# Fitting a helical minibinder to a Kp4 domain protein

How does a binder grip a surface with few large side chains? This site on a killer toxin Kp4 domain-containing protein from Trichoderma mixes glycine, alanine and exposed backbone with scattered charges and nonpolar patches. A binder must cover the nonpolar parts without leaving buried polar groups unpartnered.

Target sequence: MQFFAVLPLLYTTAAALGINCRGNANCVGTPECRLADLILQVSQQDPSTSYSPGQHIACCGIPGGNICAFTQGISNSITAGEALGMLQGLSAHGCGQCGSIPFKDNNVAEGQLTVNWTDH

The starting binder, 85 residues with two main helices: SLDEEFARLMRLYIKDLEEMIRELINKIELYERLLRAGGSPRIRGRLIKLPEAIREAIREIRELIAAIERAIVQYIELRRAQAQQ

The two are predicted to dock like this:
Amino acid sequence: MQFFAVLPLLYTTAAALGINCRGNANCVGTPECRLADLILQVSQQDPSTSYSPGQHIACCGIPGGNICAFTQGISNSITAGEALGMLQGLSAHGCGQCGSIPFKDNNVAEGQLTVNWTDH
Amino acid sequence: SLDEEFARLMRLYIKDLEEMIRELINKIELYERLLRAGGSPRIRGRLIKLPEAIREAIREIRELIAAIERAIVQYIELRRAQAQQ
Repeated sequence: MQFFAVLPLLYTTAAALGINCRGNANCVGTPECRLADLILQVSQQDPSTSYSPGQHIACCGIPGGNICAFTQGISNSITAGEALGMLQGLSAHGCGQCGSIPFKDNNVAEGQLTVNWTDH
Repeated sequence: SLDEEFARLMRLYIKDLEEMIRELINKIELYERLLRAGGSPRIRGRLIKLPEAIREAIREIRELIAAIERAIVQYIELRRAQAQQ
């Protein structure tokens, strides 16, 4: 019986699905809304405030739309306190505006907090 | 099973790659539009930043392709090991 038959594929490839600073082209050169601005907004919320899957947690405006934080790929709500920690994780990674951070196992396929442009 | 896990991983990588290519194309199209529009300090600021964002997007796509290649090699080795049981 060989151990590792199931786990190694997931372990060795997790970095490619991990925390990233990707986003819409409207995230580029739009200093009106920075990740730091979203972090400030969420830091001022009651940490127990609950957000449904996909609900916008914070937004700030740019010409033509907004850059917002929201969850993807989960069925559970999260709190503002949890969102704050994840947004701070994006900032610590080096993201200036947009990006995604997975909830677990450095794997966005298991659900993520996303900061990206929206038209509303 | 090993085959089911590999197929799931490959589908996730392909989905991610498709999204990355779409975002790259959108950045290139935005760059072209802003070149035609010209002039304002805001447009010029975006034109300065877009080439590096495009290069970063390409770098990330190459990294995902390399991860896919590694996963394929690992899958082949694991299949070979299972066949030796």

All structures here are computed, as is every verdict on whether binding rises, falls or holds; nothing is measured. Target residues are always marked as such, and the rest belong to the binder. Each candidate is made from the running best, initially the starting binder, and compared with it.

## The binder's tail and the target's arginine

Q: What follows from L78→D, late in helix 2, and Q85→H, at the chain's end?

A: Predicted affinity is about the same, and the running best stands. Position 78 has no stable target contact as leucine or aspartate, and histidine gives up only a glancing touch on target M1. The binder's pose shifts, but neither residue has much to lose at this stage.

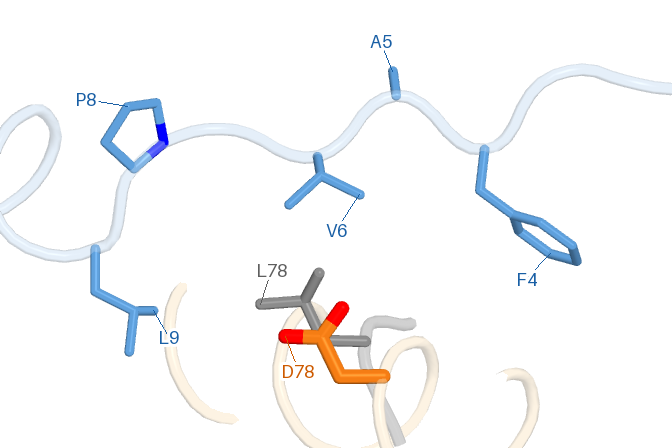
L78→D near target F4, A5, V6, P8 and L9, with the old side chain gray, the new one orange and target residues blue. These views use one predicted model apiece and draw its polar contacts as dashes; the text counts only contacts that most of the models share.

Q: How does the binder fare with D16→E and M20→Q in helix 1?

A: It is predicted to bind better and becomes the running best. Glutamate, one methylene longer than aspartate, keeps the salt bridge to target R22 and also reaches target L17. Glutamine lies against target R22 as methionine did, and E60 gains a salt bridge to it. More polar surroundings may suit that arginine, though neither mutation can be credited alone.

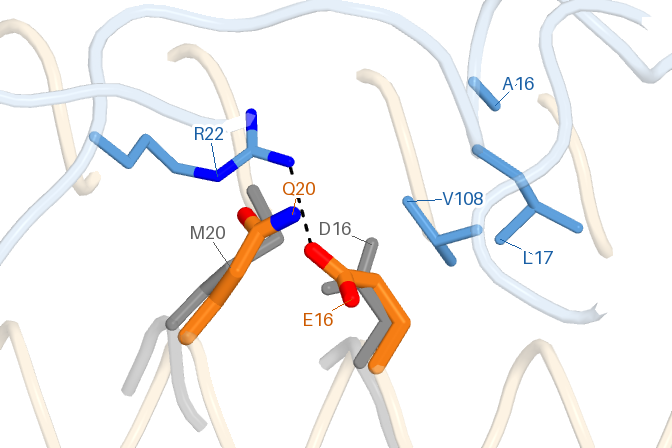
D16→E and M20→Q with target A16, L17, R22 and V108.

## The target's backbone from A25 to G29

Q: What happens with R46→K and A53→N, both in helix 2?

A: Predicted affinity is lower. R46 donates hydrogen bonds to the backbone of target A25 and V28 while resting on target G29. Lysine preserves the charge and most of this arrangement but loses the bond to target A25. Asparagine, like alanine, contacts target V28, so placing a polar group against that valine may add to the cost.

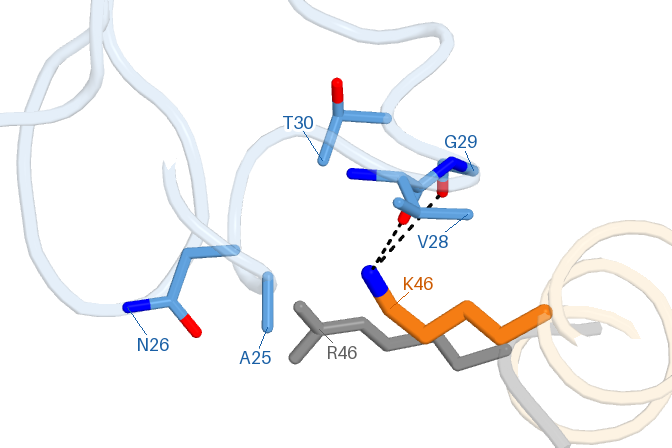
R46→K beside target A25, V28 and G29.

Q: And with F6→I in helix 1 alongside R46→Y?

A: This candidate is predicted to bind far worse. Tyrosine leans on target V28 but makes none of arginine's backbone hydrogen bonds. Isoleucine loses phenylalanine's contact with target L9, and Y13 stops packing against target T13. A new salt bridge from R8 to target E110 apparently cannot offset these losses.

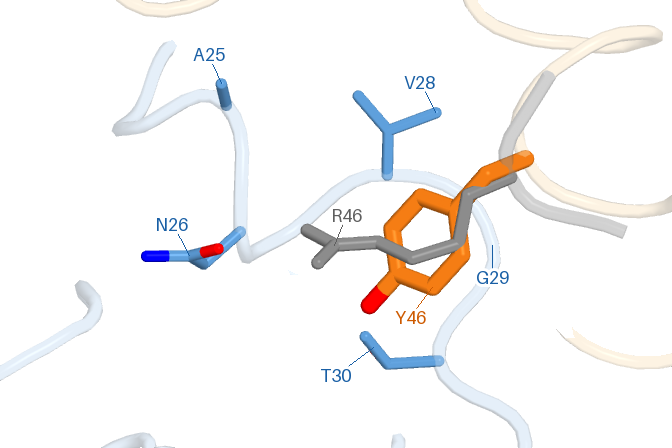
R46→Y beside target A25, V28 and G29.

Q: Where do N26→D in helix 1 and R46→A leave the design?

A: They leave it with lower predicted affinity. Alanine has no side-chain donor and only grazes target V28 and G29. Position 26 brushes target A25 both before and after, which makes the missing arginine the likelier cause.

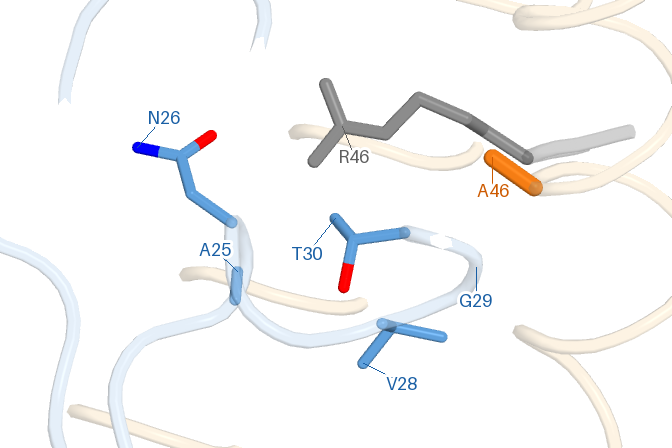
R46→A beside target A25, V28 and G29.

Q: What is the effect of L50→F and Y75→R in helix 2?

A: Predicted affinity is far lower, and no bound arrangement is modelled reliably. In the running best, L50 sits against target V28, whereas Y75 hardly meets target L9. A rigid phenyl ring may crowd the valine, but there are no trustworthy new contacts to confirm this.

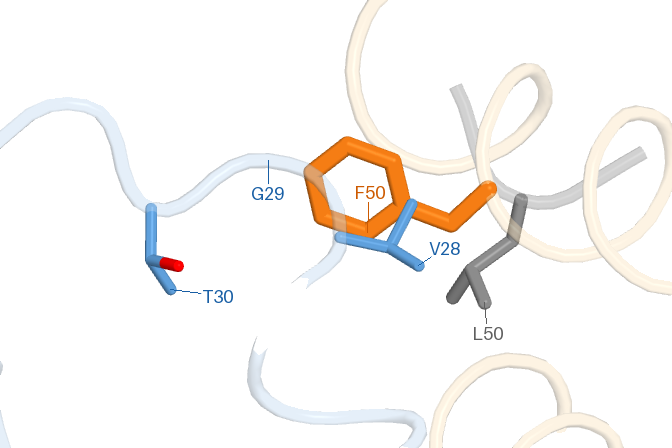
L50→F superimposed on the earlier design's pose, with target V28, G29 and T30.

Q: Suppose helix 2 takes R46→Q and L64→K. What results?

A: The candidate is predicted to bind worse. The shorter, neutral glutamine stays against target G29 without arginine's hydrogen bonds. K64 bonds to the backbone of target A16, which leucine only skimmed, and E23 replaces E60 in a salt bridge with target R22. These gains seem insufficient to pay for the loss at position 46.

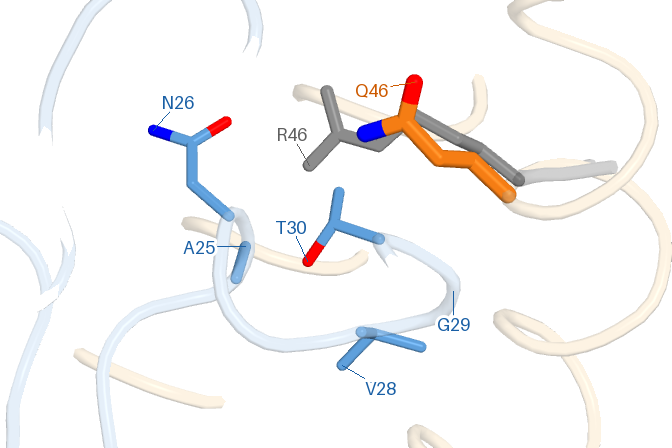
R46→Q beside target A25, V28 and G29.

## The flanks near target A109, P31 and E32

Q: How do L12→P and L35→R in helix 1 compare with the running best?

A: Predicted affinity is essentially unchanged, so neither is kept. Proline retains leucine's contact with target A109 but not with target L17, and position 35 stays out of the interface. Proline usually strains a helix, yet new contacts from E5 to target F3 and from binder L9 to target V6 may compensate.

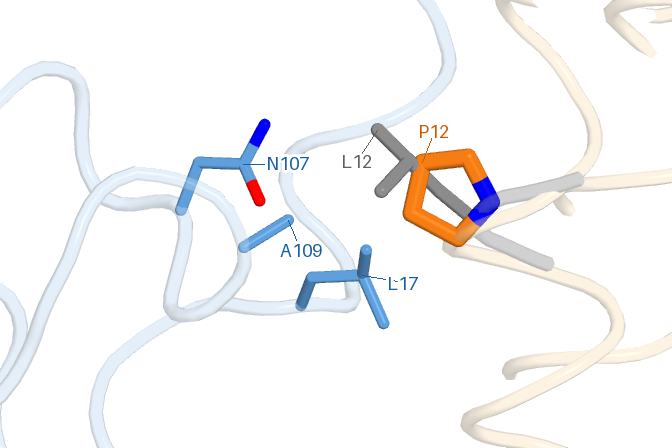
L12→P with target L17, N107 and A109.

Q: What comes of E5→Q in helix 1 with G45→Y in helix 2?

A: Predicted affinity is higher, and both mutations enter the running best. Glycine makes no lasting contact, whereas tyrosine lies over target G29 and P31. Aromatic rings pack well against proline and the open backbone of glycine, so this added surface is a plausible cause, though it is not tested alone. Position 5 loses a faint touch on target L10, while Y13 and E23 stop packing against target T13 and G23, respectively.

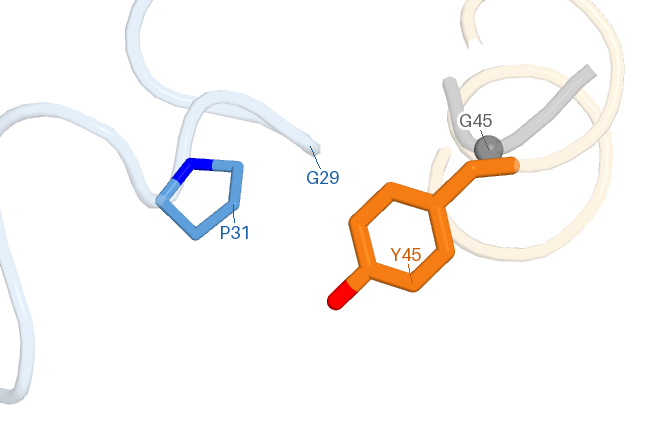
G45→Y with target G29 and P31.

Q: What do R42→Y and E60→D do in helix 2?

A: The candidate is predicted to bind about as well, and the running best stays. R42 forms a salt bridge with target E32 and contacts target P63, while tyrosine merely brushes that glutamate. Aspartate at 60 preserves both the packing and the salt bridge with target R22. The ion pair at position 42 therefore appears dispensable.

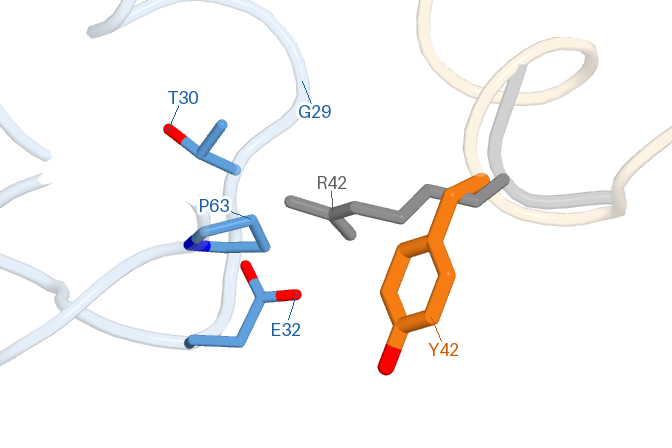
R42→Y with target G29, T30, E32 and P63.

## Along helix 1 and across to helix 2

Q: How does helix 1 respond to E19→K and L30→V?

A: This candidate is predicted to bind better and takes over as the running best. Position 19 makes no persistent contact in either form, and valine meets target A25 as leucine did. The gains lie elsewhere: E23 returns to target G23, N26 bonds to the backbone of target A25, and R46 reaches target T30. The smaller valine may let the helices settle closer, but the mutated residues' own contacts do not explain the result.

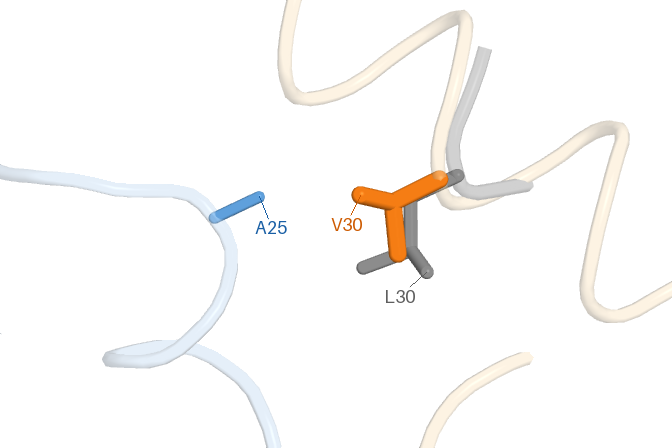
L30→V next to target A25.

Q: What about Y13→F in helix 1 together with L78→E?

A: Predicted affinity is much lower, with no dependable model of the complex. In the running best, Y13 contacts target A16 and L17, and L78 now rests on target A5 and L9. A charge could disrupt that nonpolar patch, a contact absent when aspartate was tolerated at 78. Losing the tyrosine hydroxyl may also contribute.

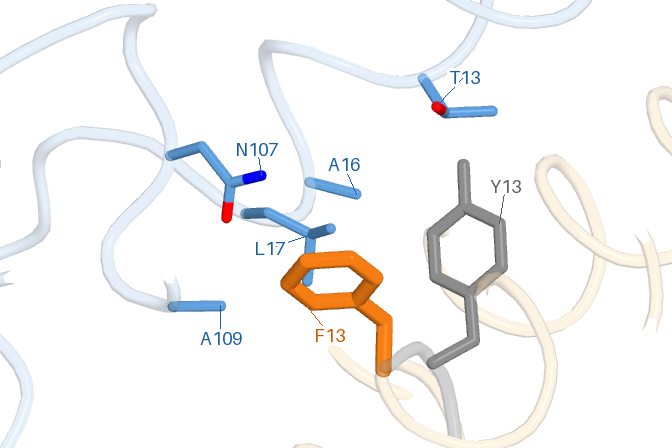
Y13→F superimposed on the earlier design's pose, with target T13, A16 and L17.

Q: What follows when R42→Q is paired with L50→N?

A: The candidate is predicted to bind far worse, and its placement on the target is uncertain. Since the salt bridge from R42 to target E32 was given up earlier without an evident penalty, suspicion falls on position 50. Asparagine is close to leucine in shape, but its polar amide is probably a poor partner for target V28.

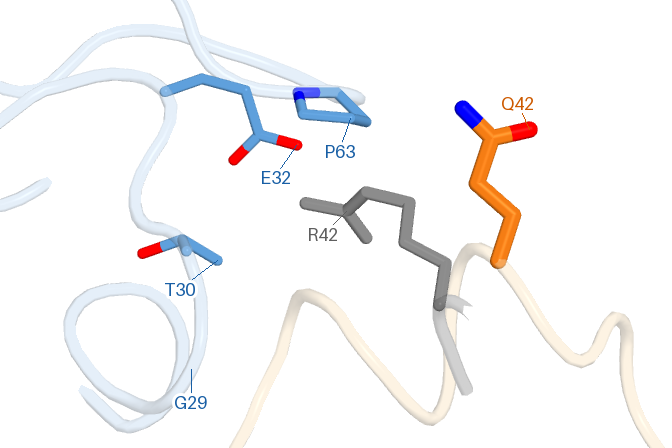
R42→Q superimposed on the earlier design's pose, with target E32 and P63.

Q: How do the adjacent mutations L12→S and Y13→T turn out?

A: Predicted affinity holds roughly level, and neither is carried forward. Serine trades leucine's packing against target L17 and A109 for hydrogen bonds to target N107 and E110. Threonine only skims target T13 and L17, where tyrosine covered target A16 and L17. Q5 gains contact with target V6, and binder F6 and L9 with target L9, while E23 and N26 lose their holds on target G23 and A25. The exchanges seem to cancel.

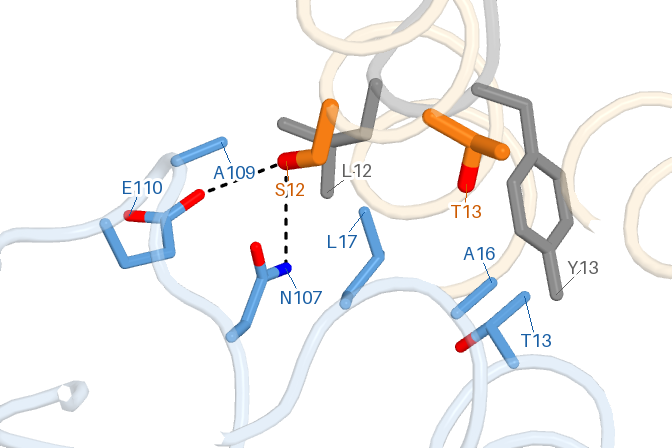
L12→S and Y13→T with target T13, A16, L17, N107, A109 and E110.

## Helix 2 opposite target R22 and V28

Q: What is the outcome of L9→M in helix 1 with E60→Y?

A: Predicted affinity is lower. Methionine makes fuller contact with target L9, and tyrosine hydrogen-bonds to target R22 and the backbone of target A16. However, target R22 loses its salt bridges to positions 60 and 16 and its contact with Q20, while L12 leaves target L17. Neutral hydrogen bonds appear to be an inadequate substitute for the charged network.

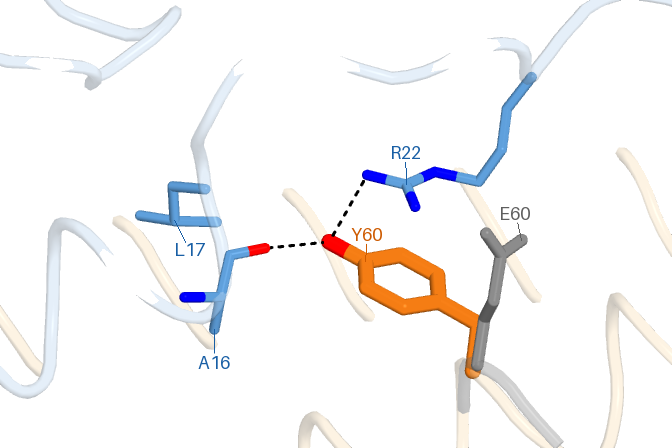
E60→Y with target A16, L17 and R22.

Q: How does the design fare with the neighbours K49→R and L50→V?

A: It is predicted to bind much worse, and no convincing bound structure emerges. In the running best, K49 lies against target G29 and L50 against target V28. Valine is nonpolar, but shorter and less suited to a helix, so it may fail to fill leucine's place. The bulkier arginine could share the blame.

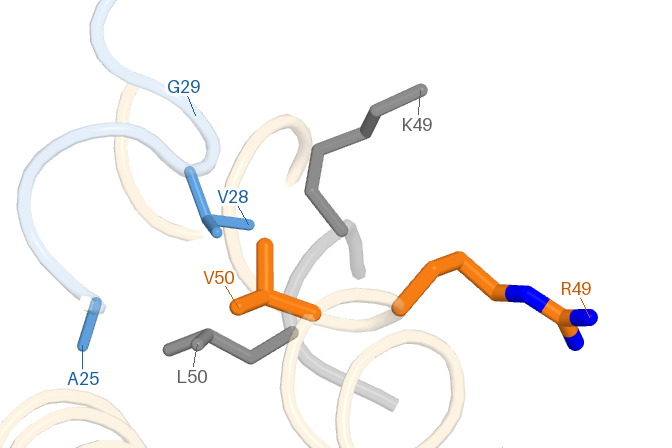
L50→V and K49→R superimposed on the earlier design's pose, with target A25, V28 and G29.

Q: What results from combining R46→V with E60→Q?

A: Predicted affinity is far lower, and the binder cannot be placed with confidence. Valine cannot supply arginine's hydrogen bonds to target A25 and V28, and glutamine lacks the charge for a salt bridge with target R22. Weakening both regions together may explain the size of the drop.

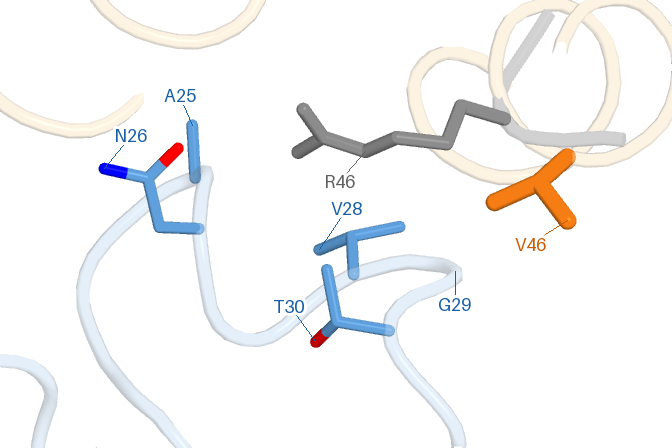
R46→V superimposed on the earlier design's pose, with target A25, V28, G29 and T30.

## The whole interface

The best design overall carries E5→Q, D16→E, E19→K, M20→Q, L30→V and G45→Y. It is predicted to bind far better than the starting binder, and its interface is modelled with confidence.

Its sequence: SLDEQFARLMRLYIKELEKQIRELINKIEVYERLLRAGGSPRIRYRLIKLPEAIREAIREIRELIAAIERAIVQYIELRRAQAQQ

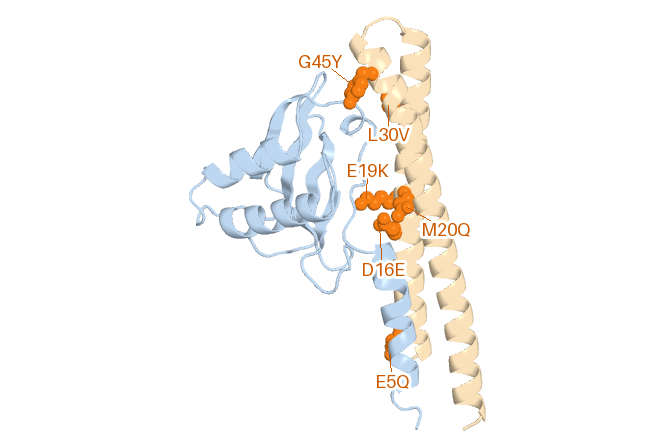
The final complex, with the target pale blue, the binder pale orange and side chains that differ from the start as orange spheres.

The predictions favor arginine at 46, whose long side chain and broad donor group span the backbone of target A25 and V28, and leucine at 50 against target V28. They also favor acidic residues at 16 and 60 around target R22, with glutamine at 20 alongside; either glutamate or aspartate serves at 60. Tyrosine at 45, over target G29 and P31, and valine at 30, beside target A25, each accompany a predicted gain. Positions 12, 13 and 42 accept some quite different side chains.

Because every candidate changes two residues, these assignments remain inferences. Within that limit, the predictions argue against replacing R46, even with lysine, and against making position 50 larger, smaller or polar. They also discourage neutralizing position 60, or putting a charge at 78 once it rests on target A5 and L9.